The site considered here, on a META domain-containing protein from Rhodobacterales, poses a problem of mixed chemistry. Acidic and basic side chains lie near small nonpolar residues and exposed backbone, so a binder must cover the nonpolar surface while compensating any polar group it takes out of water. The binder is a nanobody, numbered sequentially along its chain, as is the target. All structures and binding effects are computed rather than measured, and may be mistaken.

Target sequence: MPFMSKPPHFVPLVFSLWALLSGCQVDPAATLDSVVGPVWAAQTLDGTAFTAAATLHFSQDGKLSGKAPCNRYFGAVKFTGSDVAIGPLASTRMACEALDDEYRYLLALEDMTEVKLSLGQLILRDPAGRELTFKKQD

Starting nanobody: QVQLQESGGGLVQPGGSLRLSCAASGSDFPIRRMGWYRQPPGKQREWVATIRFDGSTRYADSVKGRFAISRDNAKNTVYLQMNDLKPEDTAVYYCNAKAGLEFSWGQGTQVTVSS

A model of the two together, with the target as the first chain:
Amino acid sequence: MPFMSKPPHFVPLVFSLWALLSGCQVDPAATLDSVVGPVWAAQTLDGTAFTAAATLHFSQDGKLSGKAPCNRYFGAVKFTGSDVAIGPLASTRMACEALDDEYRYLLALEDMTEVKLSLGQLILRDPAGRELTFKKQD
Amino acid sequence: QVQLQESGGGLVQPGGSLRLSCAASGSDFPIRRMGWYRQPPGKQREWVATIRFDGSTRYADSVKGRFAISRDNAKNTVYLQMNDLKPEDTAVYYCNAKAGLEFSWGQGTQVTVSS
Repeated sequence: MPFMSKPPHFVPLVFSLWALLSGCQVDPAATLDSVVGPVWAAQTLDGTAFTAAATLHFSQDGKLSGKAPCNRYFGAVKFTGSDVAIGPLASTRMACEALDDEYRYLLALEDMTEVKLSLGQLILRDPAGRELTFKKQD
Repeated sequence: QVQLQESGGGLVQPGGSLRLSCAASGSDFPIRRMGWYRQPPGKQREWVATIRFDGSTRYADSVKGRFAISRDNAKNTVYLQMNDLKPEDTAVYYCNAKAGLEFSWGQGTQVTVSS
């Protein structure tokens, strides 16, 4: 019963100190690895709401895919830290009302050179500062 | 390695026209996407126009209707026809090409629109 024998005050202090020391260790590649897996829903393009539906998915094998406003699309992708390179995109050839929005989206996506996560939002940015932003799709 | 050379910049009066050219060399593969960016004095570089290998085009709102991008796939050359030029079009214009997973940039050509 003398549980006073193993007081928690030892264990919490050790955990707190250890947690503080390891809390600073964030591998930039591990941070960007969290973008692989989820489906991302487009939110804005160049600061303006992107109201036509579009999704983006990165797979572990250096591929990306998604649904643009009219068509499914796919291509190659390479991550290097916070840098991203997106190869030529191929798509199906369905026409729909949002085809101009689709071309805007796909062209912007191919131009992106930077990637970051900020508060659960995926942000892609091109060399001229144009951004394409996404949130995780449920 | 892709190398890009812009030409056709210069001084022009408001309302005038210029045609920029950008020749690409050193690529073993077709260049699937070419385009133009510009950097106005004291400002960040901004996107102007893009053309894909299939001829599809997109334009920034500020130049839509006044600028026309085209390409000659046999020469790996992109052109920017700039009409109805305005003082705010004054910038260094940069050609851009994407080959595979890499971007390449030219050295730029100065366009100055002033009376």

In the starting model, the binder's R33 in CDR1 pairs with the target's E110 and D111, while R52 and R58 in CDR2 rest against the target's L107. From CDR3, K98 hydrogen-bonds to the target backbone at I86 and E110. Each round mutates the working design, the best sequence found up to that point.

Round 1 mutates R to W at position 32, in CDR1, and L to V at position 101, in CDR3, giving what is predicted to be a better binder. R32 lay against the target's P88, whereas W32 finds no stable partner. L101 covered the target's A85, I86 and G87; the shorter V101 sits on A76, V77, K78 and A85. The pose shifts, the binder's F103 leaves the target's T113, and new salt bridges join the binder's R58 and E102 to the target's D111 and K78, respectively. These may explain the gain, though neither mutation can be credited alone. Both are carried forward.

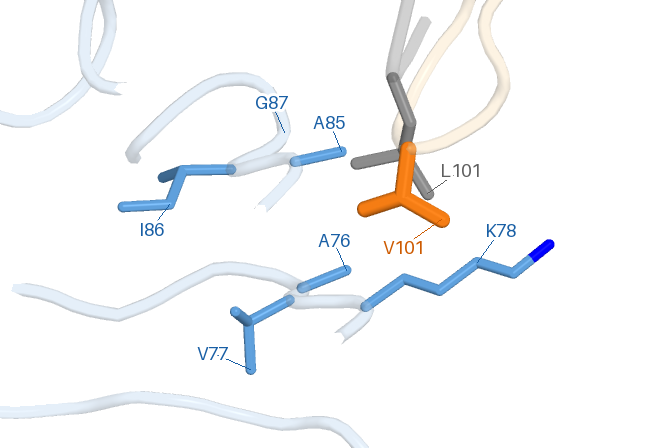
L to V at position 101 beside the target's A76, V77, K78 and A85, with the old side chain gray, the new one orange and target residues blue. Dashes in these pictures mark polar contacts in a single prediction; the text counts only contacts that most of the models share.

With R to Y at position 58 in round 2, predicted affinity falls sharply from that of the working design. R58 bridged the target's D111 and D126, despite the like charge of its R130 nearby. The variant cannot be placed reliably on the target, presumably because a neutral phenol cannot replace a cation shared between carboxylates.

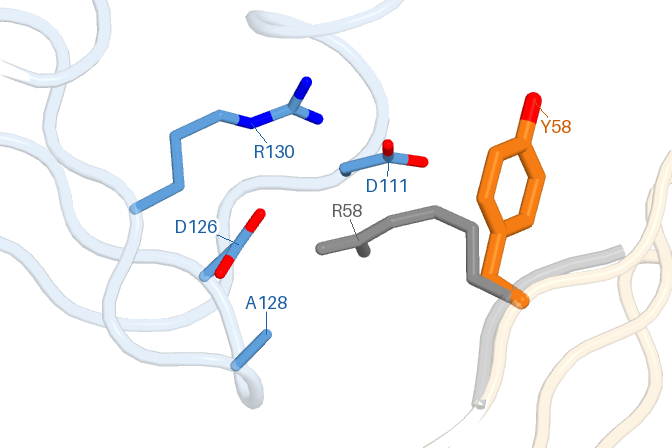
R to Y at position 58, with the target's D111, D126 and R130.

Round 3 examines W to H at position 32 with F to G at position 103, and the computed result is a large loss in binding. No dependable complex emerges. W32 had no lasting contact, but F103 in CDR3 covered the target's A85. Glycine removes that cover and loosens the backbone, which makes it the likelier cause, though the pair is not separated.

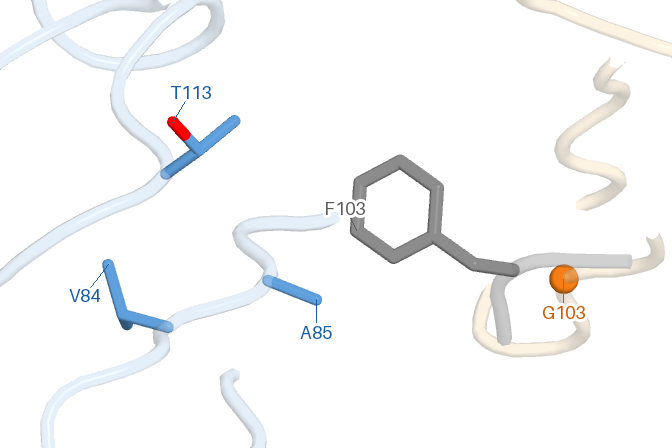
F to G at position 103, with the target's V84, A85 and T113.

The modelled affinity conferred by R to N at position 52, in round 4, trails that of the working design by a wide margin. R52 formed a salt bridge with D111, on a target helix. Asparagine probably lacks both the reach and the charge to do so, and the variant's position on the target becomes uncertain.

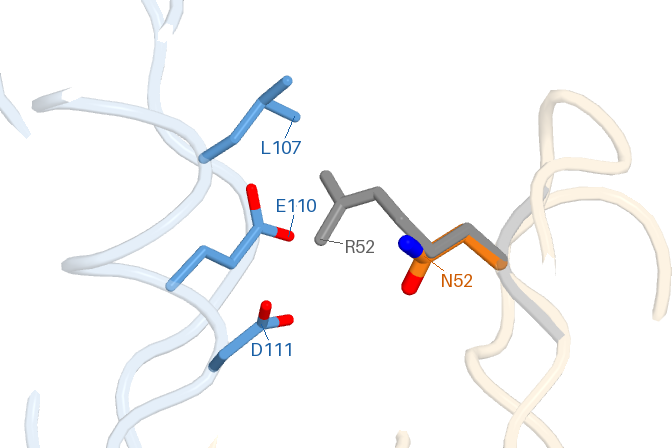
R to N at position 52, with the target's L107, E110 and D111.

Round 5 combines R to K at position 52 with V to Y at position 101, and the prediction is a worse binder. K52 keeps the charge but loses the bridge to the target's D111, while Y101 leaves A76 and V77 for K78, A85, I86 and G87. In the shifted pose, the binder's R33 gains a salt bridge to E110 and its F103 meets D111, but its R58 loses D111 and its framework W47 loses P127 and A128. Lysine may be a poor substitute for the broad guanidinium group, or the bulky tyrosine may displace the binder.

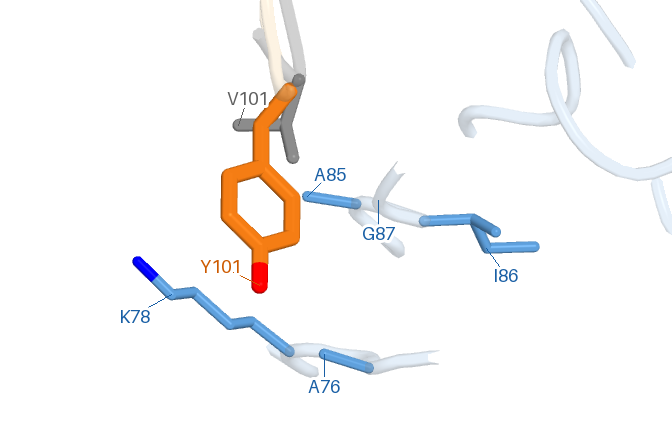
V to Y at position 101, with the target's A76, K78, A85, I86 and G87.

After F to Q at position 103 in round 6, expected affinity is greatly diminished. The phenyl ring lay on the target's A85, and with glutamine there is no trustworthy binding mode. A polar amide is plausibly a poor cover for the alanine methyl group.

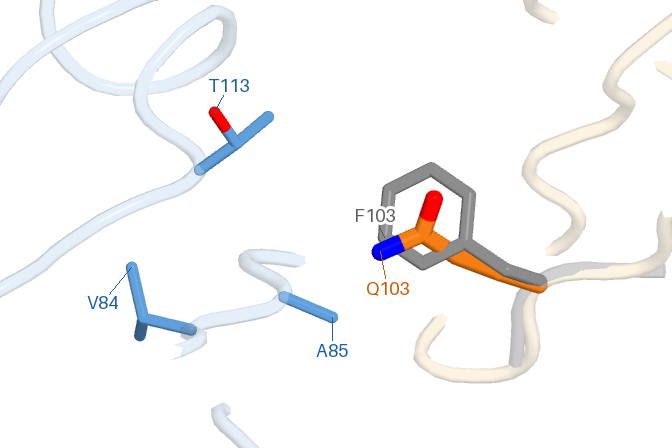
F to Q at position 103, with the target's V84, A85 and T113.

Round 7 tests R to I at position 52 together with V to S at position 101, and predicts a severe loss relative to the working design. Isoleucine cannot pair with the target's D111, and serine offers less nonpolar surface to the patch around A76 and A85. Either could explain why the variant fails to dock convincingly.

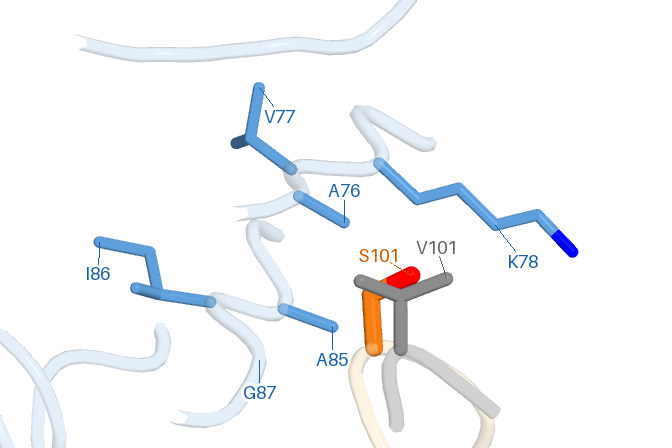
V to S at position 101, with the target's A76, V77, K78 and A85.

The affinity computed for E to Q at position 102, in round 8, lies far below that of the working design. E102 in CDR3 was paired with the target's K78, and the variant has no well-defined placement. Since glutamine preserves the shape of glutamate, the missing charge is the probable cause.

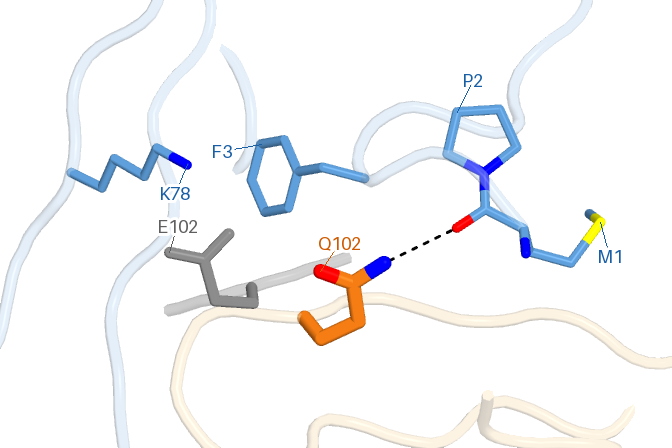
E to Q at position 102, with the target's K78 and its M1, P2 and F3.

Round 9 introduces G to R at position 100 and E to W at position 102, yielding a much worse binder by prediction. G100 in CDR3 only grazed the target's I86, G87 and P88, and E102 held its K78. The complex is no longer modelled with confidence. Arginine may crowd the target, but losing the acid at position 102 could suffice.

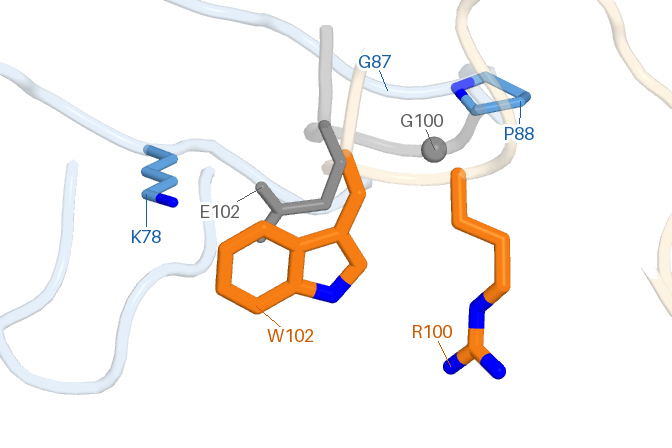
G to R at position 100 and E to W at position 102, with the target's K78, G87 and P88.

With R to I at position 33 and F to K at position 103 in round 10, predicted affinity improves over the working design. R33 bound the target's D111 and the backbone of E110, whereas I33 makes no persistent contact. K103 still lies against the target's A85, probably through its methylene chain, and adds a hydrogen bond to the backbone of V84. The salt bridge from R33 thus appears dispensable, perhaps because the binder's R52 and R58 already serve D111. The source of the gain is not isolated, and both mutations enter the working design.

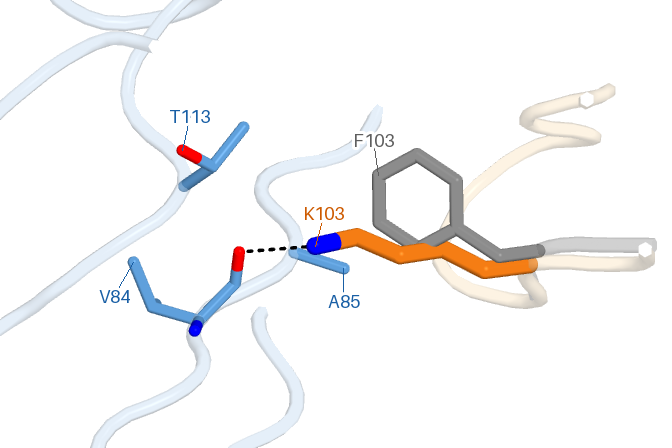
F to K at position 103, with the target's V84, A85 and T113.

Round 11 examines E to L at position 102, and the modelled result is a loss in binding. The salt bridge to the target's K78 gives way to a glancing contact, which again suggests that the charge matters. The contacts do not explain why leucine costs less than glutamine did in the earlier background.

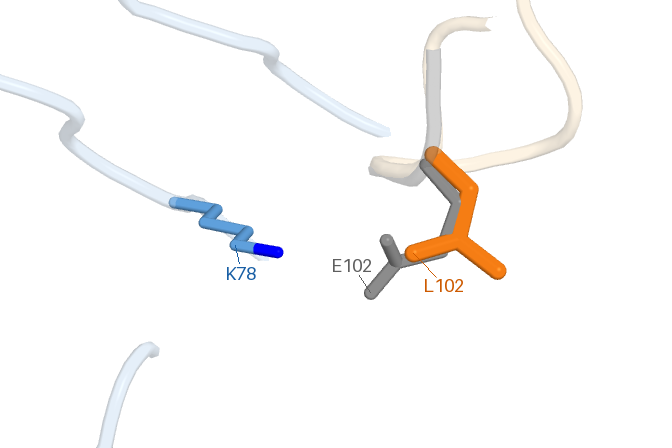
E to L at position 102, with the target's K78.

In round 12, R to Y at position 52 and R to S at position 58 confer a predicted affinity well short of the working design's. R52 was hydrogen-bonded to the backbone of the target's L107 as well as paired with D111, and R58 spanned D111 and D126. Removing both cations presumably leaves these acids without partners, and no credible complex is found.

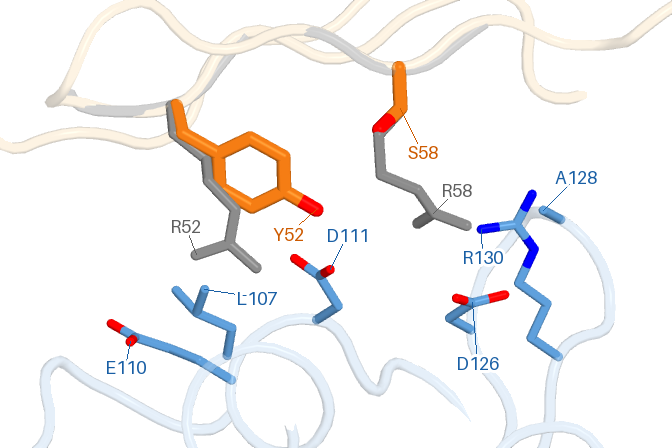
R to Y at position 52 and R to S at position 58, with the target's L107, D111 and D126.

Round 13 mutates R to P at position 52 and V to Q at position 101, and the variant is expected to bind far more weakly. Proline can supply neither the hydrogen bond to the target's L107 nor the bridge to D111, and glutamine brings a polar group to the patch valine covered. The binding mode is unresolved, as is each mutation's share in the loss.

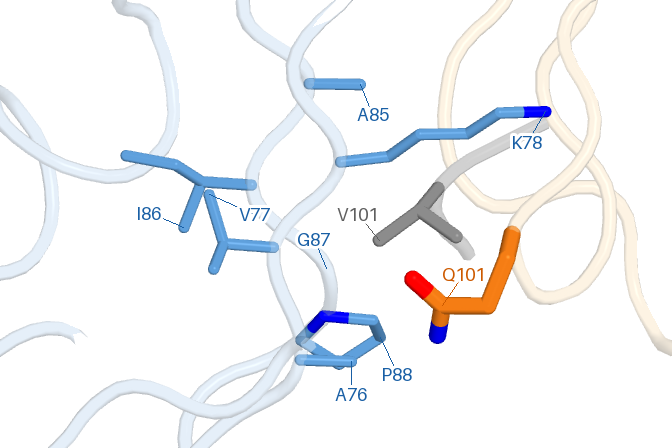
V to Q at position 101, with the target's A76, V77, K78 and A85.

With K to L at position 103 in round 14, computed affinity is roughly retained. Leucine gives up the hydrogen bond to the target's V84 but stays on A85. Phenylalanine, lysine and leucine all offer substantial hydrocarbon surface, which seems to matter more here than charge. The working design keeps K103.

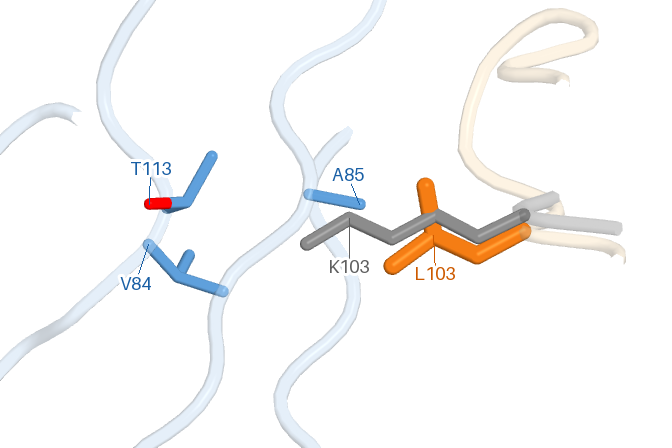
K to L at position 103, with the target's V84, A85 and T113.

Round 15 tests R to H at position 52 with G to P at position 100, and the predicted result is a steep loss in binding. Histidine, shorter and mostly neutral, is unlikely to reproduce arginine's links to the target's L107 and D111. Proline may also distort CDR3 where glycine skimmed the target's I86 to P88. The model offers no reliable geometry to distinguish these effects.

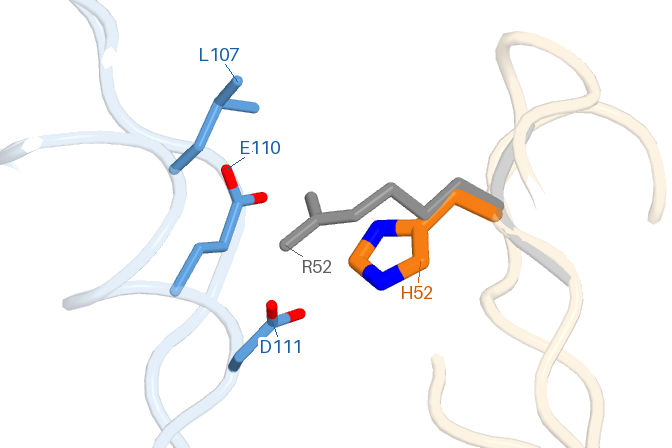
R to H at position 52, with the target's L107, E110 and D111.

The expected affinity with R to T at position 58 and G to I at position 100, in round 16, falls far behind that of the working design. Threonine cannot bridge the target's D111 and D126, and isoleucine adds bulk beside its G87 and P88. The variant's placement is doubtful. Given round 2, the loss of R58 could account for this alone.

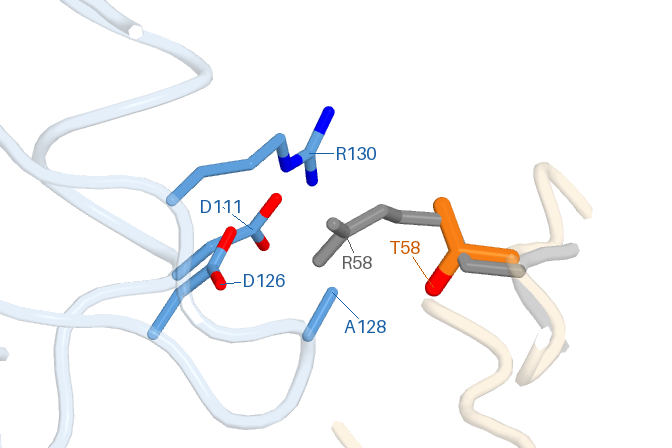
R to T at position 58, with the target's D111, D126 and R130.

Round 17 mutates F to S at position 29, in CDR1, and the prediction is a much better binder. Neither residue contacts the target consistently, but the binder's W32 now settles against the target's G87, P88 and E110. The effect therefore appears indirect: removing the phenyl ring may let CDR1 rearrange and present its tryptophan. The mutation is kept.

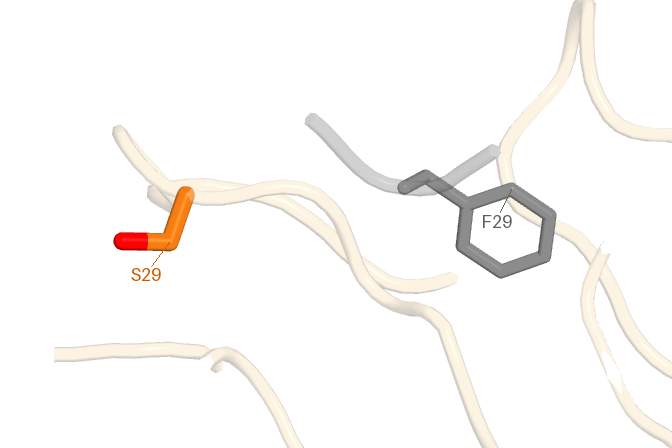
F to S at position 29, with no target residue close enough to be drawn.

This variant is the best design overall, with a confidently modelled interface and predicted binding far better than that of the starting nanobody. It carries S29, W32, I33, V101 and K103.

Final sequence: QVQLQESGGGLVQPGGSLRLSCAASGSDSPIWIMGWYRQPPGKQREWVATIRFDGSTRYADSVKGRFAISRDNAKNTVYLQMNDLKPEDTAVYYCNAKAGVEKSWGQGTQVTVSS

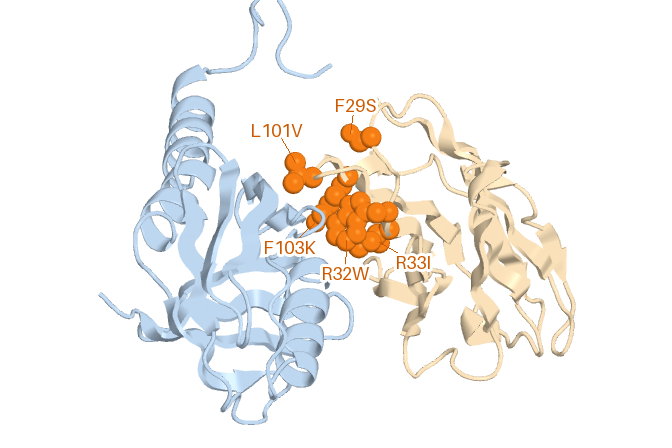
The whole final complex, with the target pale blue, the binder pale orange and side chains that differ from the start as orange spheres.

The predictions favor a binder that matches this target's charges with particular side chains. Arginine is preferred at position 52, where it finally engages the target's E110, D111 and L107 backbone, and at position 58, where it spans D111 and D126. Glutamate is preferred at position 102, opposite the target's K78. The binder's K98 holds the backbone of I86 and E110, and its framework Y37 and W47 rest on the loop at P127, though none of these three was varied.

Over the target's nonpolar surface, the predictions favor compact valine at position 101 and a hydrocarbon-rich side chain on A85 at position 103, either leucine or lysine, the latter also reaching the target's D83 in the final model. In CDR1 they favor tryptophan at position 32, against G87 and P88, supported by serine at position 29, while position 33 needs no charge. The changes to avoid are replacing either CDR2 arginine, neutralizing position 102 and placing glutamine at position 103. Glycine is the cautious choice at position 100, although its replacements were only tested alongside other mutations.